The target was a thioester dehydrase from Shewanella.

Target sequence: MIESQLPRVLERQVEEQQVRLLLALDAGLPFFQGHFPAQPVLPGVAQLDWAIRFGCDYFGYDAEVATLEVLKFQQLMLPDTKIELLLNNQPGQNKFSFSYQLGDSRFASGRVLLAKGEH

Starting minibinder: NPPEDEEFYQSLVEKAKEFFEKLIEEFKKTKKGSKEWFEIRDEALDVLYLLKAEKAIDEETFEKYLDLLMNQ

The predicted pose of the binder on its target:
């Protein structure tokens, strides 16, 4: 189920075209199972999955991706940490950007083009 | 995990692979040692490791691309 795959949101600031979420990366999340046994990390695709699900929910898109752009994975996202997810919509262009960060640290970022416009 | 969640996850793997292939095409157009060469190489390496972790490419393909990015 969607909630069991999404992280807990500790704080949220929601504006029409911008969203900021503070996420708790609970070690019990299924994405940490088996990846990697010696040092669990959040898989890059899981980071995309969260950003896209949150972005589509808040900005009103169907979760059908046309293209991923400008993907960067700069630092590992570890269990039992807190990470900020910043989402910025580009209305009328079927796009939004995402950034995983904490303070001045950047963990991952990208841009998502959705197959269908806002609804 | 519902089947649609797994299907969606795999669709993201495929989209990341498409992005990677575009980066490789752009990388080949850059001059070795330029700012663009380093920037595209780093982006491609990030996605290459992402694809490896998802088992979206086999070991032979991974090693081929790693060699391309590190020795071109």
């Amino acid at each position: 189920m969607i909630e069991s795959q999404l992280p807990r949101v500790l704080e949220r600031q929601v504006e029409e075209q911008q969203v900021r979420l503070l996420l708790a990366l609970d070690a019990g999340l299924p994405f940490f199972q088996g990846h990697f046994p010696a040092q669990p990390v959040l898989p890059g695709v899981a980071q995309l999955d969260w950003a896209i699900r949150f972005g589509c929910d808040y900005f009103g898109y169907d979760a059908e991706v046309a293209t991923l752009e400008v993907l960067k994975f700069q630092q590992l996202m570890l269990p039992d940490t807190k990470i900020e997810l910043l989402l910025n919509n580009q209305p009328g262009q079927n796009k939004f950007s995402f950034s995983y960060q904490l303070g001045d640290s950047r963990f991952a970022s990208g841009r998502v083009l959705l197959a269908k416009g806002e609804h | 995990n519902p089947p649609e969640d797994e299907e969606f996850y795999q669709s993201l793997v495929e989209k990341a692979k498409e992005f990677f292939e575009k980066l490789i095409e752009e990388f080949k157009k850059t001059k070795k040692g330029s700012k663009e060469w380093f920037e595209i190489r780093d982006e491609a390496l990030d996605v290459l490791y992402l694809l490896k972790a998802e088992k979206a490419i086999d070991e032979e393909t991974f090693e081929k691309y790693l060699d391309l990015l590190m020795n071109q």

All structures and outcomes below came from computation, and none was measured experimentally.

## Variant 1: E43W/D46M

Both substitutions lay in the binder's second helix. E43 only grazed target L71 and K72, while D46 rested against target F73 and hydrogen-bonded to its backbone. The pair was expected to hurt binding severely, and the starting design remained the parent. No reliable complex was predicted; two bulkier side chains may have crowded this target loop.

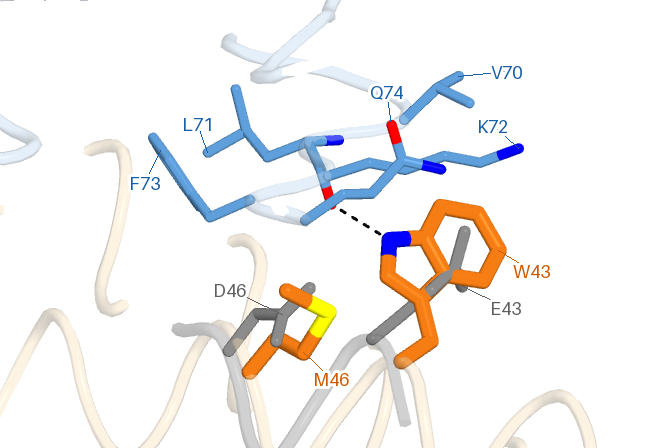
D46M and E43W near target V70 to Q74, with old side chains in gray, new ones in orange and target residues in blue. In every panel, a dashed line is a polar contact in that particular model; the text goes by what most predictions agree on, which may be fewer bonds.

## Variant 2: D46N/E54Y

D46N removed the charge beside target F73, and E54Y replaced a second-helix glutamate that lay against target V45. Together they were expected to hurt badly. The binder had no dependable placement, leaving the responsible substitution unclear.

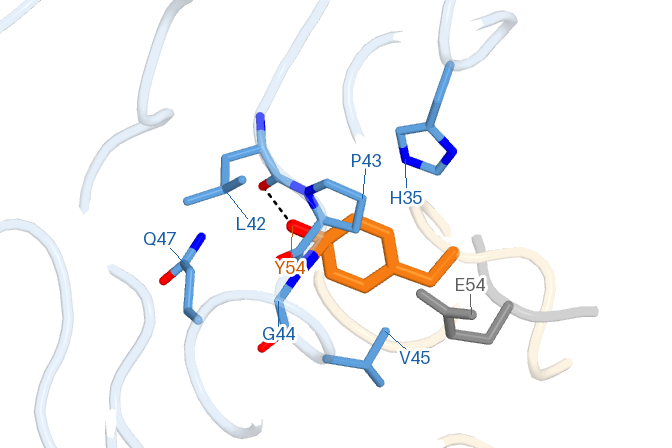
E54Y beside target H35, L42 to V45 and Q47.

## Variant 3: D5Q/D46V

D5, in the binder's first helix, formed a salt bridge with target R53, and D46 bonded to the backbone of target F73. Replacing both was expected to hurt greatly, and the predicted docking became uncertain. Glutamine cannot form a salt bridge, and a branched valine may have fitted poorly against the loop.

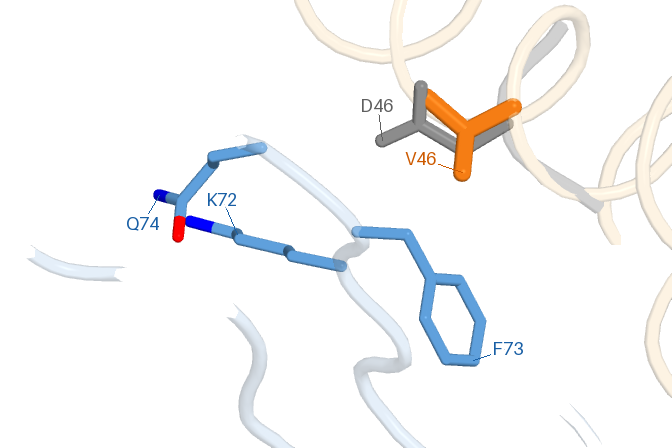
D46V, laid onto the parent's pose, near target K72, F73 and Q74.

## Variant 4: L12V/K15F

In the first helix, L12 sat against target L48, D49 and I52. K15 lay along target V65, A66 and L68, hydrogen-bonding to the A66 backbone. This variant was expected to hurt considerably and gave no trustworthy pose. Valine may have underfilled its site, while a rigid ring may have been a poor replacement for flexible lysine along the target's strand.

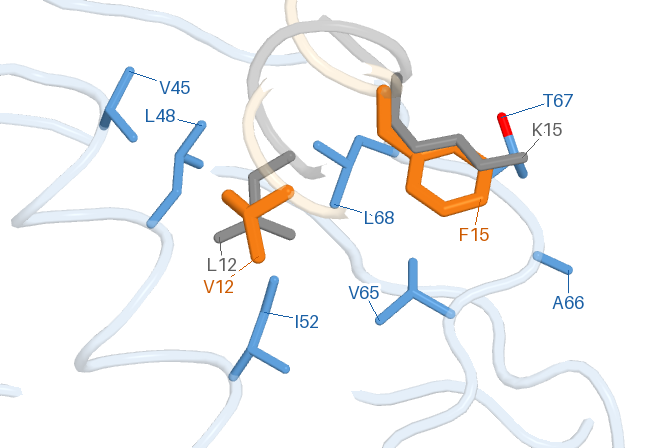
L12V and K15F with target V45, L48, I52 and V65 to L68.

## Variant 5: N1E/E54Q

The binder's terminal N1 just brushed target Q5, and E54 contacted target V45. Modest as the substitutions were, they were expected to hurt heavily. The complex could not be placed with confidence, and the old contacts did not explain why.

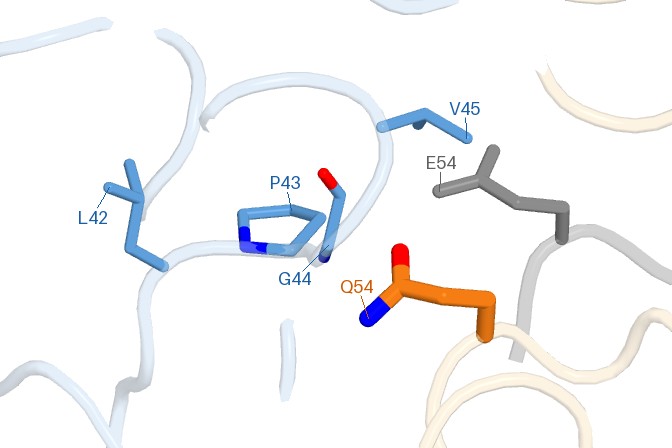
E54Q near target L42, P43, G44 and V45.

## Variant 6: F8Y/E54L

F8, in the first helix, nestled against target I52, R53 and A63. It gained a hydroxyl, while E54, beside target V45, became hydrophobic. The combination was expected to hurt sharply, again without a credible pose. The hydroxyl may have been hard to accommodate, but position 54 could equally have been responsible.

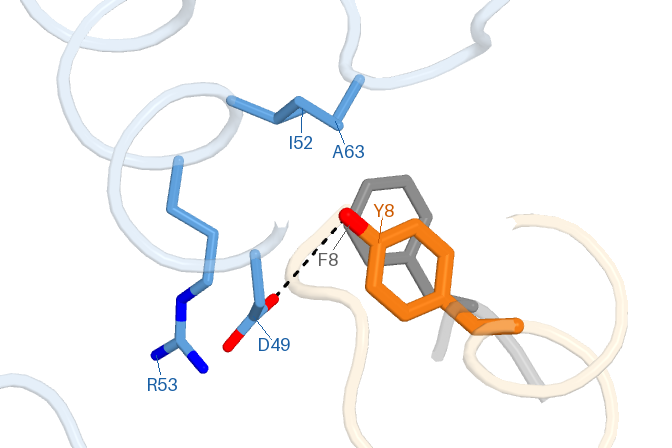
F8Y among target D49, I52, R53 and A63.

## Variant 7: F19L/D46G

F19, in the first helix, covered target E69, V70 and L71, and D46 held its hydrogen bond to the target F73 backbone. Shrinking both was expected to help, and this variant became the parent.

L19 settled against target L68 and L71, while G46 hardly reached F73. Binder E43, itself unchanged, now leaned on target V70 and hydrogen-bonded to the backbones of V70 and L71. The smaller residues probably let the second helix seat differently, though neither could be credited alone. The D46 hydrogen bond was dispensable in this setting, so its loss was an incomplete explanation for the earlier variants at that position.

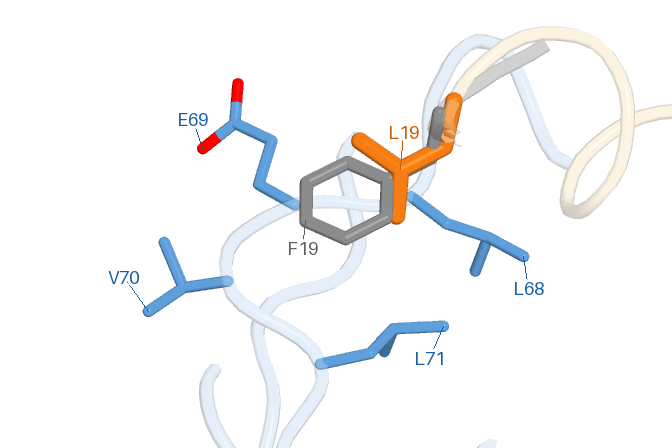
F19L beside target L68, E69, V70 and L71.

## Variant 8: Y9R/S11M

In the parent's first helix, Y9 lay against target I2, F31 and V45, whereas S11 had no persistent contact. The new pair was expected to help and was carried forward.

M11 reached target V65, but R9 only skimmed V45. Binder L12 lost touch with target I52, as did binder V13 and L50 with target V45. Methionine's hydrophobic contact may have outweighed these losses, although the contacts alone did not clearly account for the gain.

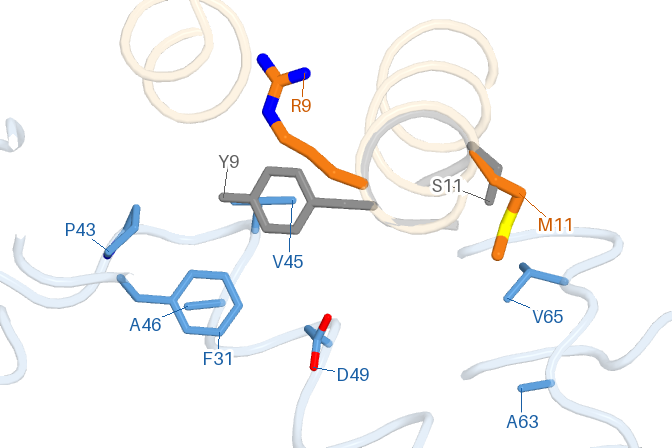
Y9R and S11M with target F31, V45, D49, A63 and V65.

## Variant 9: M11K/L50F

M11 contacted target V65, and L50, in the second helix, sat on target G44 and F73. These substitutions were expected to hurt, so the parent was kept.

K11 found no steady partner. F50 added target V45 and L48 to the leucine's contacts, and binder R9 engaged target F31, V45 and D49. However, binder L12, L19 and V47 lost target V45, L68 and L71, respectively. The larger ring may have shifted the helices, or lysine may have suited V65 less well than methionine.

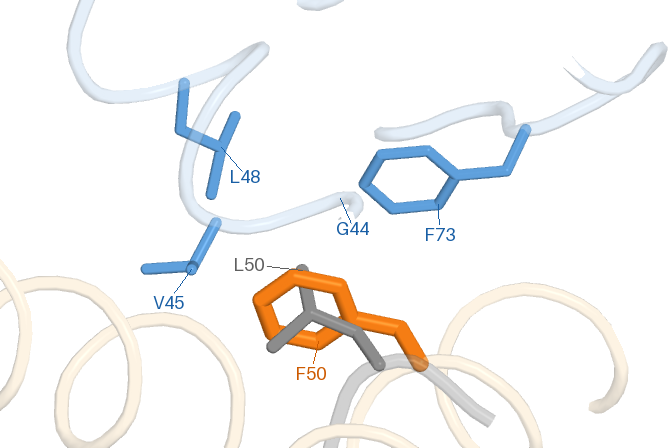
L50F against target G44, V45, L48 and F73.

## Variant 10: E4Q/F8V

Binder E4 had no lasting target contact, while F8 spanned target D49, I52, R53 and A63. The change was expected to hurt. Q4 also stayed clear of the target, and V8 retained only a glancing contact with D49. Losing the ring's broad packing surface was the likelier cause.

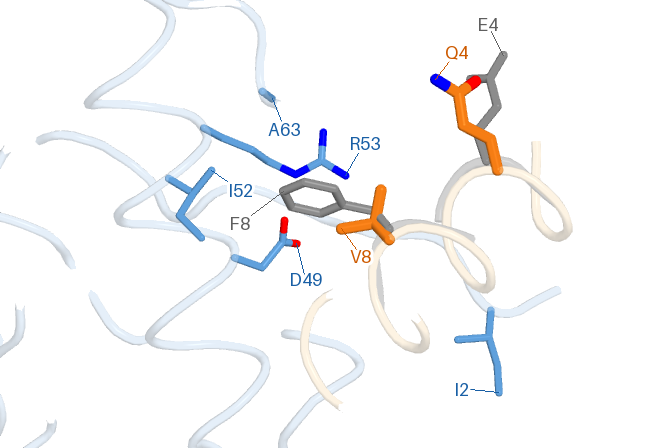
F8V and E4Q with target I2, D49, I52, R53 and A63.

## Variant 11: E43W/V47K

E43 hydrogen-bonded to the backbones of target V70 and L71, and V47, a helical turn away, contacted L71. Substituting both was expected to hurt severely. No convincing pose emerged. Tryptophan could not mimic the carboxylate, and lysine brought a charge to a hydrophobic contact, so either may have unsettled the second helix.

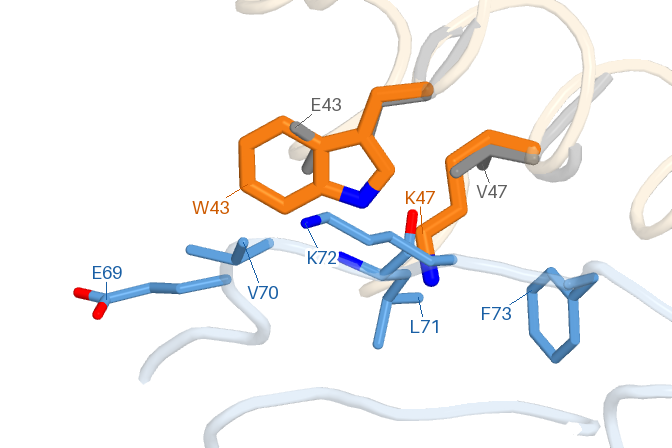
E43W and V47K, laid onto the parent's pose, near target E69 to F73.

## Variant 12: D5L/M11Y

Binder D5 paired with target R53 and hydrogen-bonded to target Q5, while M11 rested on target V65. This variant was expected to hurt badly.

L5 still touched Q5 but made neither polar interaction. Y11 kept the V65 contact, and both it and binder K15 hydrogen-bonded to the V65 backbone. Binder R9 and L12 gained packing on target V45 and I52, respectively. These additions apparently could not offset the lost salt bridge, though tyrosine may have carried its own cost.

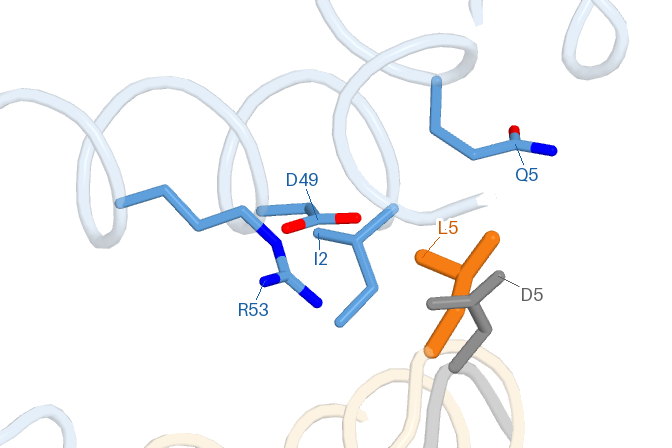
D5L near target I2, Q5, D49 and R53.

## Variant 13: E4K/K15Y

E4K reversed a charge with no steady target partner, and K15Y replaced the lysine lying along target V65, A66 and L68. The pair was expected to hurt greatly, with no reliable docking. As in variant 4, a ring at position 15 was the natural suspect, although the charge reversal could have contributed.

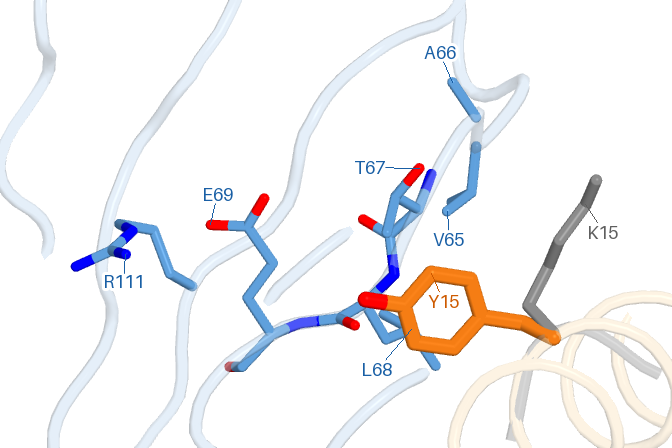
K15Y, laid onto the parent's pose, beside target V65 to E69 and R111.

## Variant 14: L12M/L19E

Binder L12 contacted target V45, L48 and D49, and L19 contacted target L68 and L71. Changing both was expected to hurt heavily.

M12 kept the old contacts and added target I52, and binder E6 reached target M1. E19, however, retained only L68. Placing a carboxylate beside these target leucines probably cost more than any added packing returned.

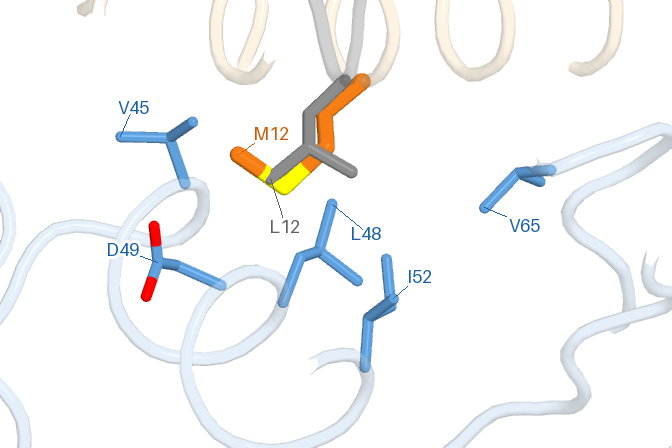
L12M among target V45, L48, D49, I52 and V65.

## Variant 15: P3M/L12I

P3, at the start of the first helix, had no stable target contact, and L12 lay on target V45, L48 and D49. The substitutions were expected to help, making this the new parent.

M3 remained off the interface. I12 extended the packing to target I52, and binder E6 met target M1. Methionine had gained the same contacts in variant 14, so isoleucine's shape or the retained L19 may have made the difference. Replacing proline could also have affected the helix.

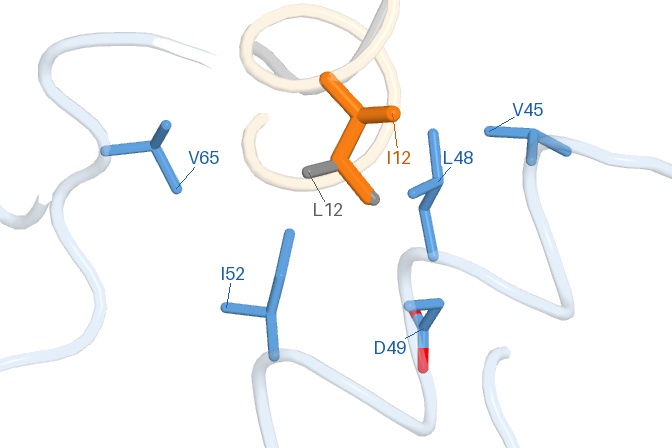
L12I among target V45, L48, D49, I52 and V65.

## Variant 16: K15Y/E43F

K15 ran along target V65, A66 and L68, and E43 bonded to the backbones of target V70 and L71. Aromatics at both positions were expected to hurt sharply, and the pose became unreliable. Phenylalanine could not make those hydrogen bonds, and tyrosine again may have fitted poorly along the strand.

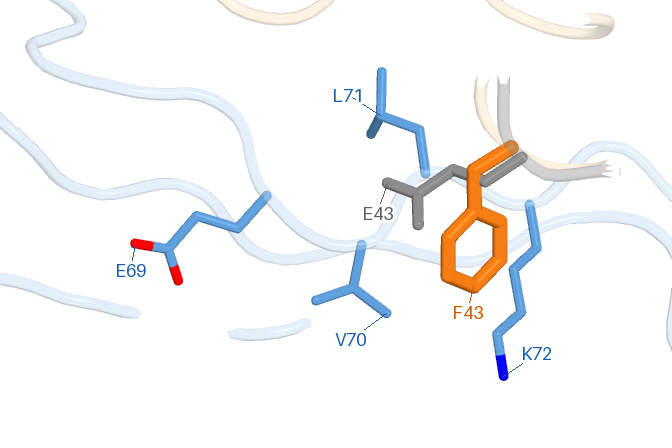
E43F, laid onto the parent's pose, near target E69 to K72.

## Variant 17: E43A/E54M

E43, bonded to the target backbone at V70 and L71, was trimmed to alanine, and E54, on target V45, became methionine. This was expected to hurt severely and left no dependable complex. With small and large replacements faring alike, position 43 seemed to need glutamate's polar group, although every variant altering E54 had also done badly.

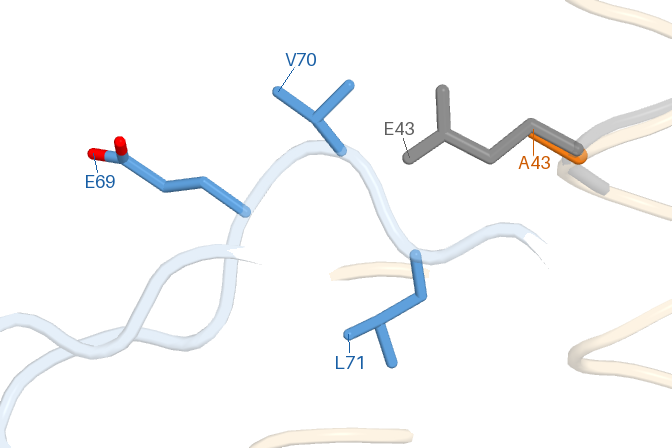
E43A, laid onto the parent's pose, near target E69, V70 and L71.

## Final design

Variant 15 was the best overall, carrying P3M/Y9R/S11M/L12I/F19L/D46G. Its interface was predicted with confidence, and together its substitutions were expected to help binding greatly relative to the start.

Final sequence: NPMEDEEFRQMIVEKAKELFEKLIEEFKKTKKGSKEWFEIRDEALGVLYLLKAEKAIDEETFEKYLDLLMNQ

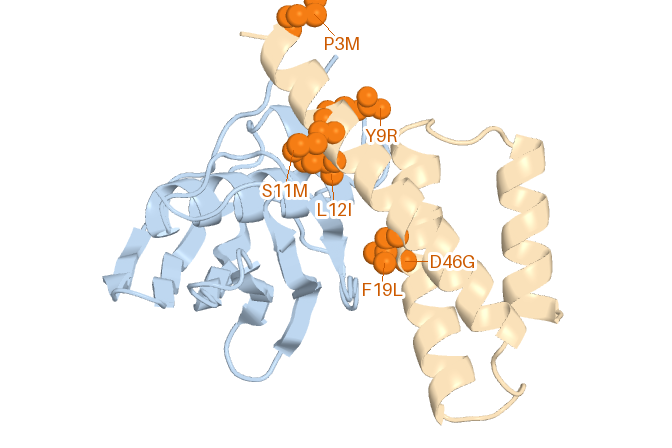
The whole final complex, with the target in pale blue, the binder in pale orange and side chains that differ from the start as orange spheres.

## What the target wanted

On the binder's first helix, the predictions favored a hydrophobic face: F8 on target D49, I52, R53 and A63, M11 on E64 and V65, I12 on V45, L48, D49 and I52, and L19 on L68 and L71. They also favored an acidic D5 opposite target R53 and a flexible K15 along the target's strand.

On the second helix, they favored E43 bonding to the backbone of target V70 and L71, with glycine at 46, alongside L19, possibly making room. Aliphatic V47 covered target L71, L50 covered G44 and F73, and E54 stayed against V45.

The predictions disfavored variants with aromatics at binder position 15, charges at 11, 19 or 47, a larger residue at 50, or any tested replacement of D5, F8, E43 or E54. Because substitutions always came in pairs, each preference remained an inference. Added contacts alone were a poor guide, since several variants gained them and were still expected to hurt.